# Side-chain swaps in a minibinder against a halobacterial acetyltransferase

The starting design was a 68-residue helical minibinder, modelled against a GNAT-family acetyltransferase from Halobacteria.

Target sequence, possibly one domain of the protein: MTTIDYISETERFSDGIRELLVAADDEFVPRLSAREGTTQREGLADASSADTEDVGDAIESYHSQCLDQHLIACHDRGDIRGFMSFREGYRTSELEGYQPSNYISTVIVSPDYRRRGFARKMYKRILSDLPPGIECPYVTTRTWSTNHSHLSLLEELGFENVTNLPDDRGDGIDTVYYAIER

Starting design: SEAEALAASFDELERFRLAHNLPRFERIFARAVSEGKATPEEYEKYFLIHLRLVRAGMPGQMQDVLGV

Predicted complex (target, then binder):
Amino acid sequence: MTTIDYISETERFSDGIRELLVAADDEFVPRLSAREGTTQREGLADASSADTEDVGDAIESYHSQCLDQHLIACHDRGDIRGFMSFREGYRTSELEGYQPSNYISTVIVSPDYRRRGFARKMYKRILSDLPPGIECPYVTTRTWSTNHSHLSLLEELGFENVTNLPDDRGDGIDTVYYAIER
Amino acid sequence: SEAEALAASFDELERFRLAHNLPRFERIFARAVSEGKATPEEYEKYFLIHLRLVRAGMPGQMQDVLGV
Repeated sequence: MTTIDYISETERFSDGIRELLVAADDEFVPRLSAREGTTQREGLADASSADTEDVGDAIESYHSQCLDQHLIACHDRGDIRGFMSFREGYRTSELEGYQPSNYISTVIVSPDYRRRGFARKMYKRILSDLPPGIECPYVTTRTWSTNHSHLSLLEELGFENVTNLPDDRGDGIDTVYYAIER
Repeated sequence: SEAEALAASFDELERFRLAHNLPRFERIFARAVSEGKATPEEYEKYFLIHLRLVRAGMPGQMQDVLGV
């Protein structure tokens, strides 16, 4: 039975998270392996020229950053089927007025487990059911402007678009910041 | 030490934040050392920064402080 849990010992799912990152690499804009290994790269527009011959090696720093953050996992008996990594109290000028926040850096659901509401359940978990002391007044994230299904989910959950960076992910593809007051 | 004094001044909410973030700080610092972005001798320096970030409600900035 699949459960959605806050995971304090993130190393428990290290290999599974790495596999999820590799599997989702080219679904991100720009792809994860082109982001110089950071969950918070500025200036994403020129990442499309990055060398991605070995995706596993190219995402290793990104993987480590996910494990160093707070983790919500969608899992069954040690099999991880999706995850959400987030920072507590992340500061950036694009989210001025929405701090301190639980800032979501990565959301992935395994291709085999999509369209079962797991992303929605992970969002519901961060919105209302975190351990005491890590809930912030705001929940925030960013994504690319053509990520239509994800944007629809954010809007259905009550998130508000608060800042846009034009062409930040290539011509015609913006970075869009979303926030909700808890 | 300054870090000990600051930690001793934490209220209950600050202690809960620290408890949930300390393992992440330990991993972040260890990785920064392994990548040459900090030295083991700088532990107390960065731990003090971490405590100040916890007090400010901003422990998520620690990865940026260490460049990891």

The binder's second helix supplied much of the interface. Its Phe16, Arg17 and His20 lay against the target loop from Pro131 to Ile134, its Asn21 and Arg24 hydrogen-bonded to target His70, and its Arg27 and Arg31 formed salt bridges with target Asp68. Binder Met58 and the fourth helix covered the target stretch from Arg87 to Arg91.

All structures and binding effects described here were computed, and none was measured. Each trial made one or more swaps in the running best, the binder ranked highest up to that point.

## Trial 1: H50F

Introducing H50F gave a large improvement in predicted binding. Neither histidine nor phenylalanine at this third-helix position touched the target steadily, and binder Gln63 lost its hydrogen bond to target Arg87, so the contacts did not explain the gain. The more hydrophobic ring may have improved the binder's own packing. The swap was carried forward.

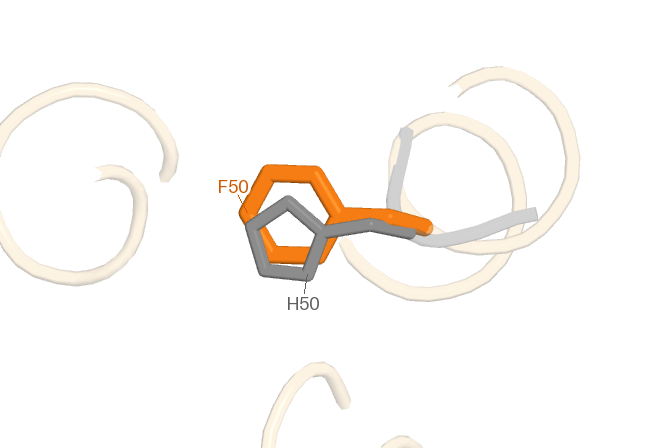
H50F, with the old side chain gray and the new one orange; target residues, blue in other close-ups, were too distant to draw. Dashes in these pictures mark polar contacts in a single prediction; the description keeps to bonds found in a majority of the models.

## Trial 2: L22Q and F50H

Versus the running best, the L22Q and F50H variant was predicted to be much the weaker binder. Neither position had steady target contact before or after, yet the pose shifted, and binder Arg17 and His20 lost contacts with target Gly133 and Pro132, respectively. Undoing the previous swap could have accounted for the decline, leaving the effect of L22Q unknown.

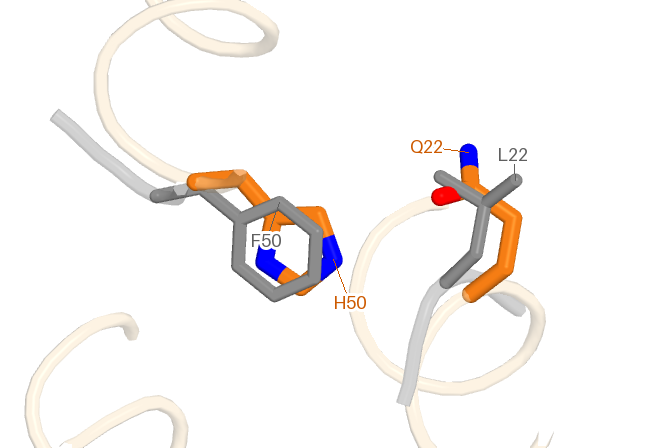
L22Q and F50H, with no target residue near enough to draw.

## Trial 3: R31Q and Q63D

When R31Q and Q63D were made, modelled binding went down sharply. Binder Arg31 had rested against target Ser64 and paired with Asp68, while binder Gln63 had hydrogen-bonded to target Gln69. The variant could not be placed reliably on the target. Removing a positive charge and adding a negative one near acidic Asp68 was a plausible cause, although the swaps were not tested separately.

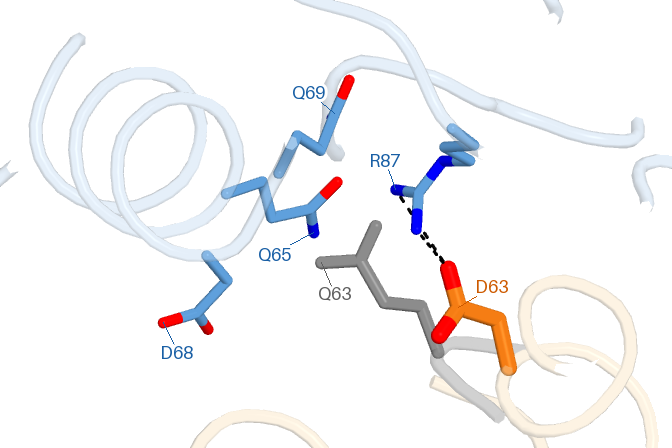
Q63D with target Gln65, Asp68, Gln69 and Arg87.

## Trial 4: H20Y and D64E

As a variant of the running best, H20Y with D64E was a stronger predicted binder. Binder His20 had hydrogen-bonded to the backbone of target Pro132 and touched Ile134. The larger tyrosine gave up that bond but lay against target Tyr6, Pro131 and Ile134, a patch suited to an aromatic ring. Binder Glu64, a methylene longer than aspartate, kept the salt bridge to target Arg87 and also reached Tyr90.

Elsewhere, binder Arg24 gained a hydrogen bond to the backbone of target Ser8, and binder Gln63 settled against target Arg87. Either swap or both could have helped, and both were carried forward.

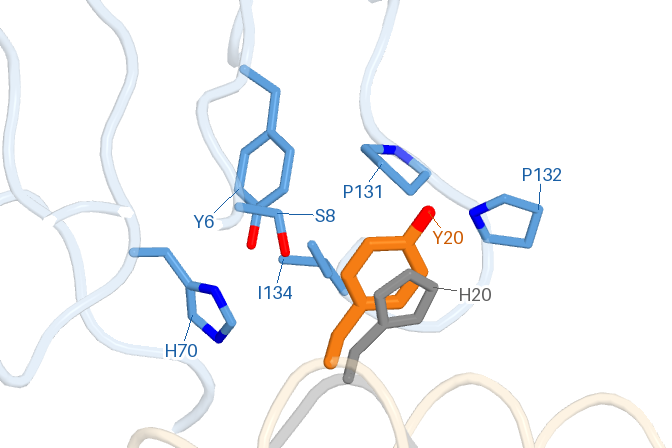
H20Y with target Tyr6, Pro131, Pro132 and Ile134.

## Trial 5: R24Y

Introducing R24Y brought a large decline in predicted binding. Binder Arg24 had lain along target Asp68, Gln69 and His70, hydrogen-bonding to Tyr6, His70 and the backbones of Ser8 and Gln69. With tyrosine, no dependable pose emerged. A rigid, neutral ring probably could not follow the path of the flexible, charged arginine.

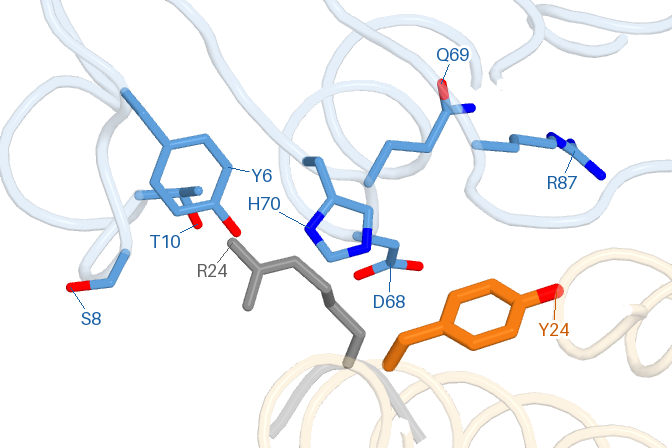
R24Y with target Tyr6, Ser8, Asp68, Gln69 and His70.

## Trial 6: L13N and Y20W

Against the running best, the L13N and Y20W variant was computed to be far weaker. Binder Leu13 had leaned on target Pro132, a nonpolar contact that asparagine did not keep. Tryptophan touched the same target residues as Tyr20, although binder Arg24 lost its bond to target Ser8. The missing leucine contact and the bulkier ring were both possible causes.

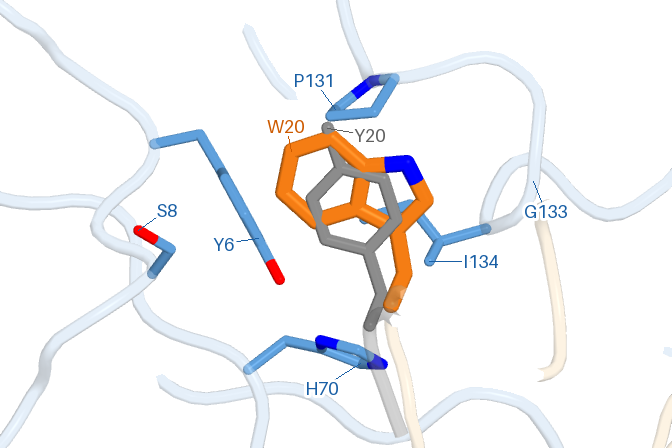
Y20W with target Tyr6, Ser8, Pro131 and Ile134.

## Trial 7: G57Y

With G57Y in the binder, expected binding fell steeply. Gly57 sat in a binder loop, only grazing target Glu88, Pro100 and Cys136, and the variant's position on the target was uncertain. The ring may have lacked room, or the loop may have needed a backbone shape that glycine adopts most easily.

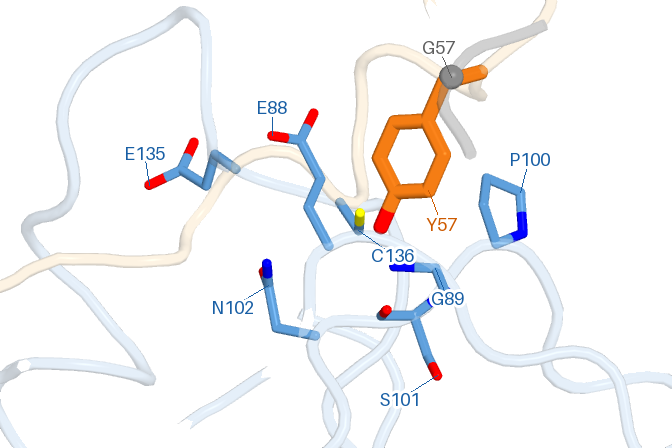
G57Y laid onto the earlier design's pose, with target Glu88, Gly89, Pro100 and Cys136.

## Trial 8: L13A and N21Q

As a variant of the running best, L13A with N21Q was a much weaker binder in the prediction. Alanine lost the contact with target Pro132. Binder Asn21 had hydrogen-bonded to target His70 and Glu88, whereas the longer glutamine held only Glu88. That target glutamate also traded its salt bridge with binder Arg17 for one with Arg24. The damage could not be assigned to either swap alone.

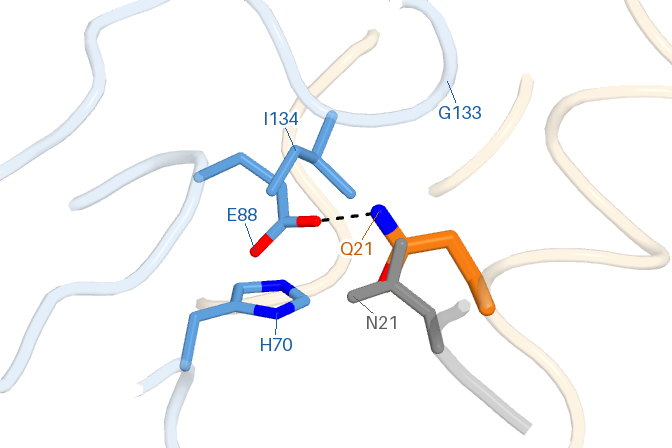
N21Q with target His70, Glu88, Gly133 and Ile134.

## Trial 9: L13E

Introducing L13E produced a large drop in computed binding. The contact with target Pro132 vanished, target Glu88 again switched from binder Arg17 to Arg24, and binder Tyr20 left target Tyr6 and touched Gly133. This lone swap suggested that a sizeable hydrophobic side chain against the proline helped hold the helix in place, which also fitted the asparagine and alanine variants.

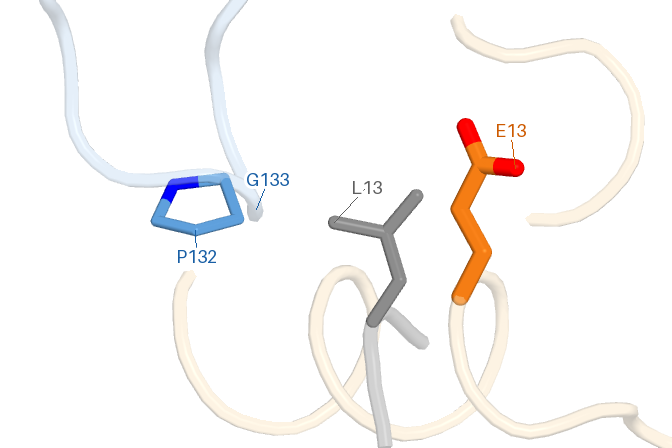
L13E with target Pro132 and Gly133.

## Trial 10: R24T and R31Y

Compared with the running best, the R24T and R31Y variant was predicted to bind far more weakly. It had no trustworthy pose from which to read new contacts. Threonine was probably too short for binder Arg24's network, and tyrosine could not replace binder Arg31's salt bridge to target Asp68. Both swaps removed positive charge, and their separate costs remained unknown.

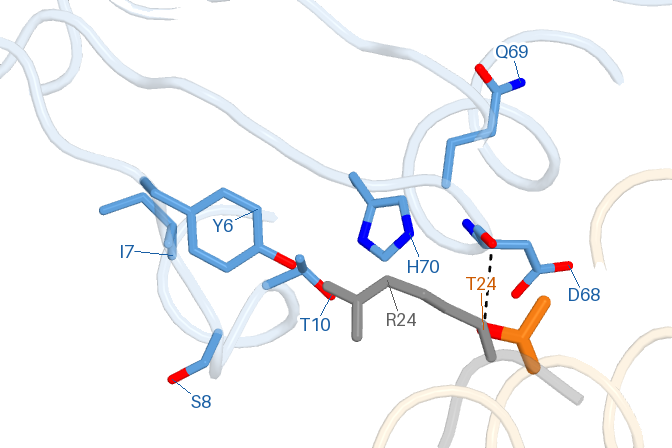
R24T with target Tyr6, Ser8, Asp68, Gln69 and His70.

## Trial 11: R24G

When R24G was made, predicted binding went down greatly, and no convincing complex was found. Glycine left no side chain to lie along target Asp68, Gln69 and His70, and it also tends to destabilize helices. Either effect could have mattered.

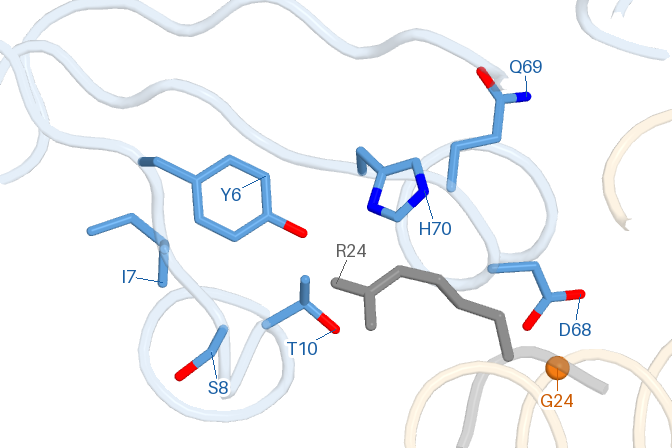
R24G with target Tyr6, Ser8, Asp68, Gln69 and His70.

## Trial 12: G57F

As a variant of the running best, G57F was a far weaker modelled binder. Like tyrosine, phenylalanine at this lightly touching loop position left the pose unresolved. Tyrosine's hydroxyl was therefore unlikely to have been the problem, and bulk or the loss of glycine's backbone freedom fitted both results.

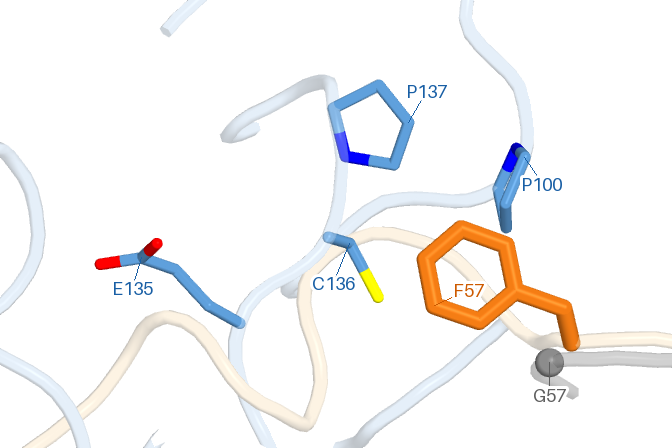
G57F with target Pro100, Glu135, Cys136 and Pro137.

## Trial 13: R24K

Introducing R24K gave essentially no shift in predicted binding. Lysine still lay along target Asp68, Gln69 and His70 and bonded to the Gln69 backbone. It lost arginine's hydrogen bonds to target Tyr6, Ser8 and His70 but gained one to Thr10. Set beside tyrosine, threonine and glycine, this suggested that a long, flexible, positive side chain mattered more than the exact hydrogen bonds. The running best kept Arg24.

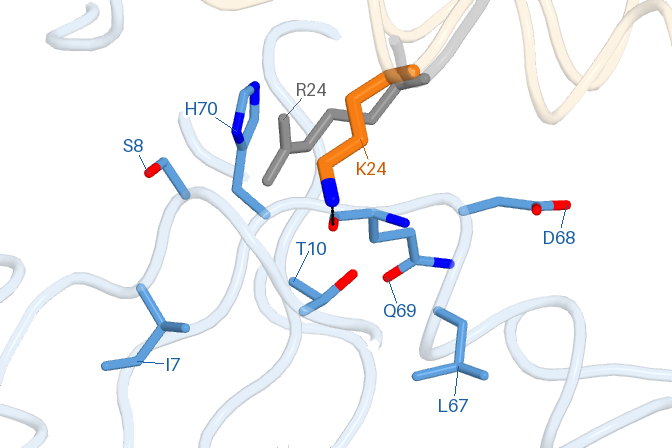
R24K with target Thr10, Asp68, Gln69 and His70.

## Trial 14: N21R

Versus the running best, the N21R variant was expected to be much the weaker binder. The compact amide of binder Asn21 had bridged target His70 and Glu88, while the variant could not be positioned with confidence. Although arginine can pair with glutamate, it was probably too long here, a reading consistent with glutamine's loss of the His70 bond.

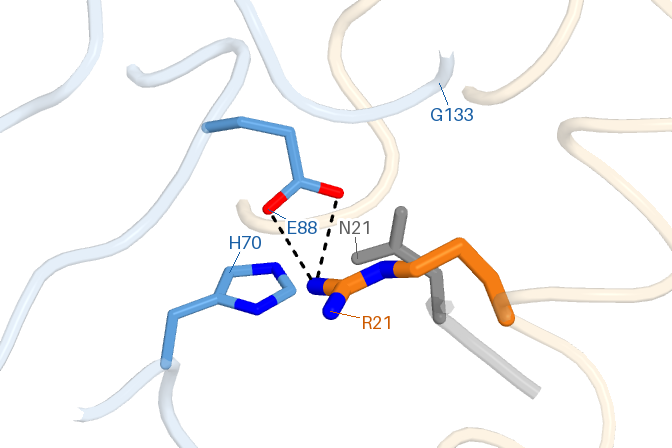
N21R with target His70, Glu88 and Gly133.

## Trial 15: R27N and V68I

With R27N and V68I in place, computed binding dropped sharply. Binder Arg27 had formed a salt bridge with target Asp68, touched Leu67 and bonded to its backbone, whereas asparagine only skimmed that surface. Binder Val68 had brushed target Gln65, and isoleucine made no lasting contact. Binder Met58 also lost touch with target Gly89 and Tyr90. Losing arginine's reach and charge offered an explanation, but neither swap was isolated.

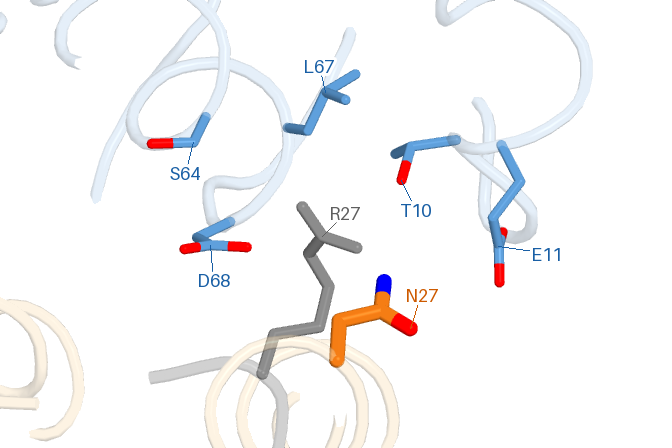
R27N with target Thr10, Glu11, Leu67 and Asp68.

## Trial 16: F16R

As a variant of the running best, F16R was a stronger predicted binder. Binder Phe16 had made only glancing contact with target Gly133, and arginine merely brushed Pro132 and Gly133. Binder Arg27 lost its bond to the backbone of target Leu67, so the contacts did not account for the gain. A charged side chain may have better suited the interface's edge. The swap was kept.

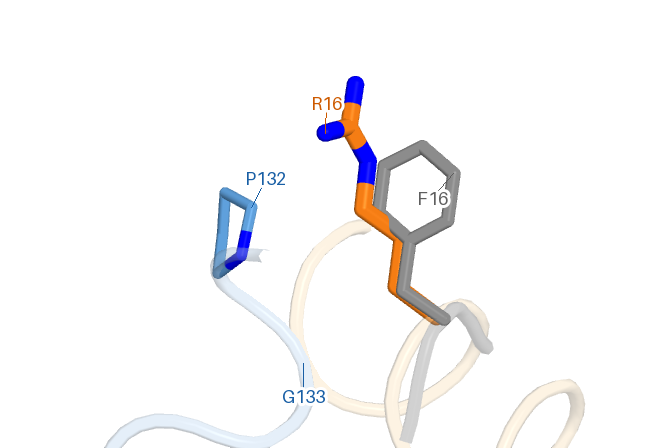
F16R with target Pro132 and Gly133.

## The design with F16R, H20Y, H50F and D64E

The overall best carried these four swaps. It was predicted to bind far better than the starting design, with a confidently modelled interface.

Final design: SEAEALAASFDELERRRLAYNLPRFERIFARAVSEGKATPEEYEKYFLIFLRLVRAGMPGQMQEVLGV

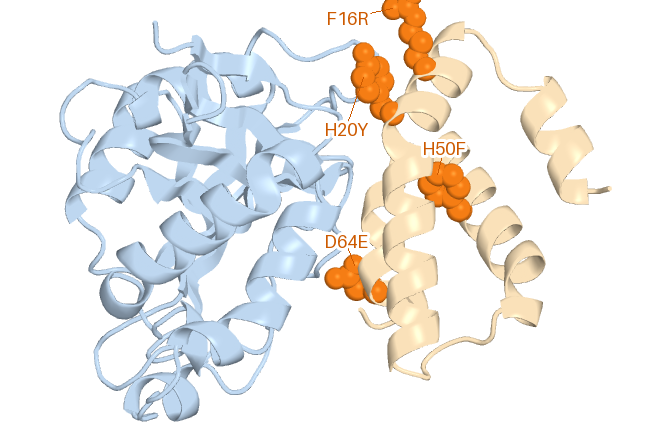
The whole final complex, with the target pale blue, the binder pale orange and the side chains changed by F16R, H20Y, H50F and D64E as orange spheres.

## What the predictions favored

Around target Asp68, the predictions favored long, positive binder side chains: arginine or lysine at 24 and, on the evidence of paired swaps, arginine at 27 and 31. They favored the binder's short Asn21 between target His70 and Glu88, and its hydrophobic Leu13 against target Pro132. Binder Tyr20 and Glu64 were favored together, the ring on target Tyr6, Pro131 and Ile134, and the acid beside target Arg87 and Tyr90.

Binder Arg17 and the stretch from Met58 to Gln61 also carried the interface, along target Glu88 to Arg91, but were never varied. The binder's Phe50 and Arg16 were preferred despite little or no target contact.

The swaps to avoid, by these predictions, were those that put an aromatic ring at binder position 57, lengthened residue 21, made residue 13 small or polar, or stripped positive charge from the helix facing target Asp68.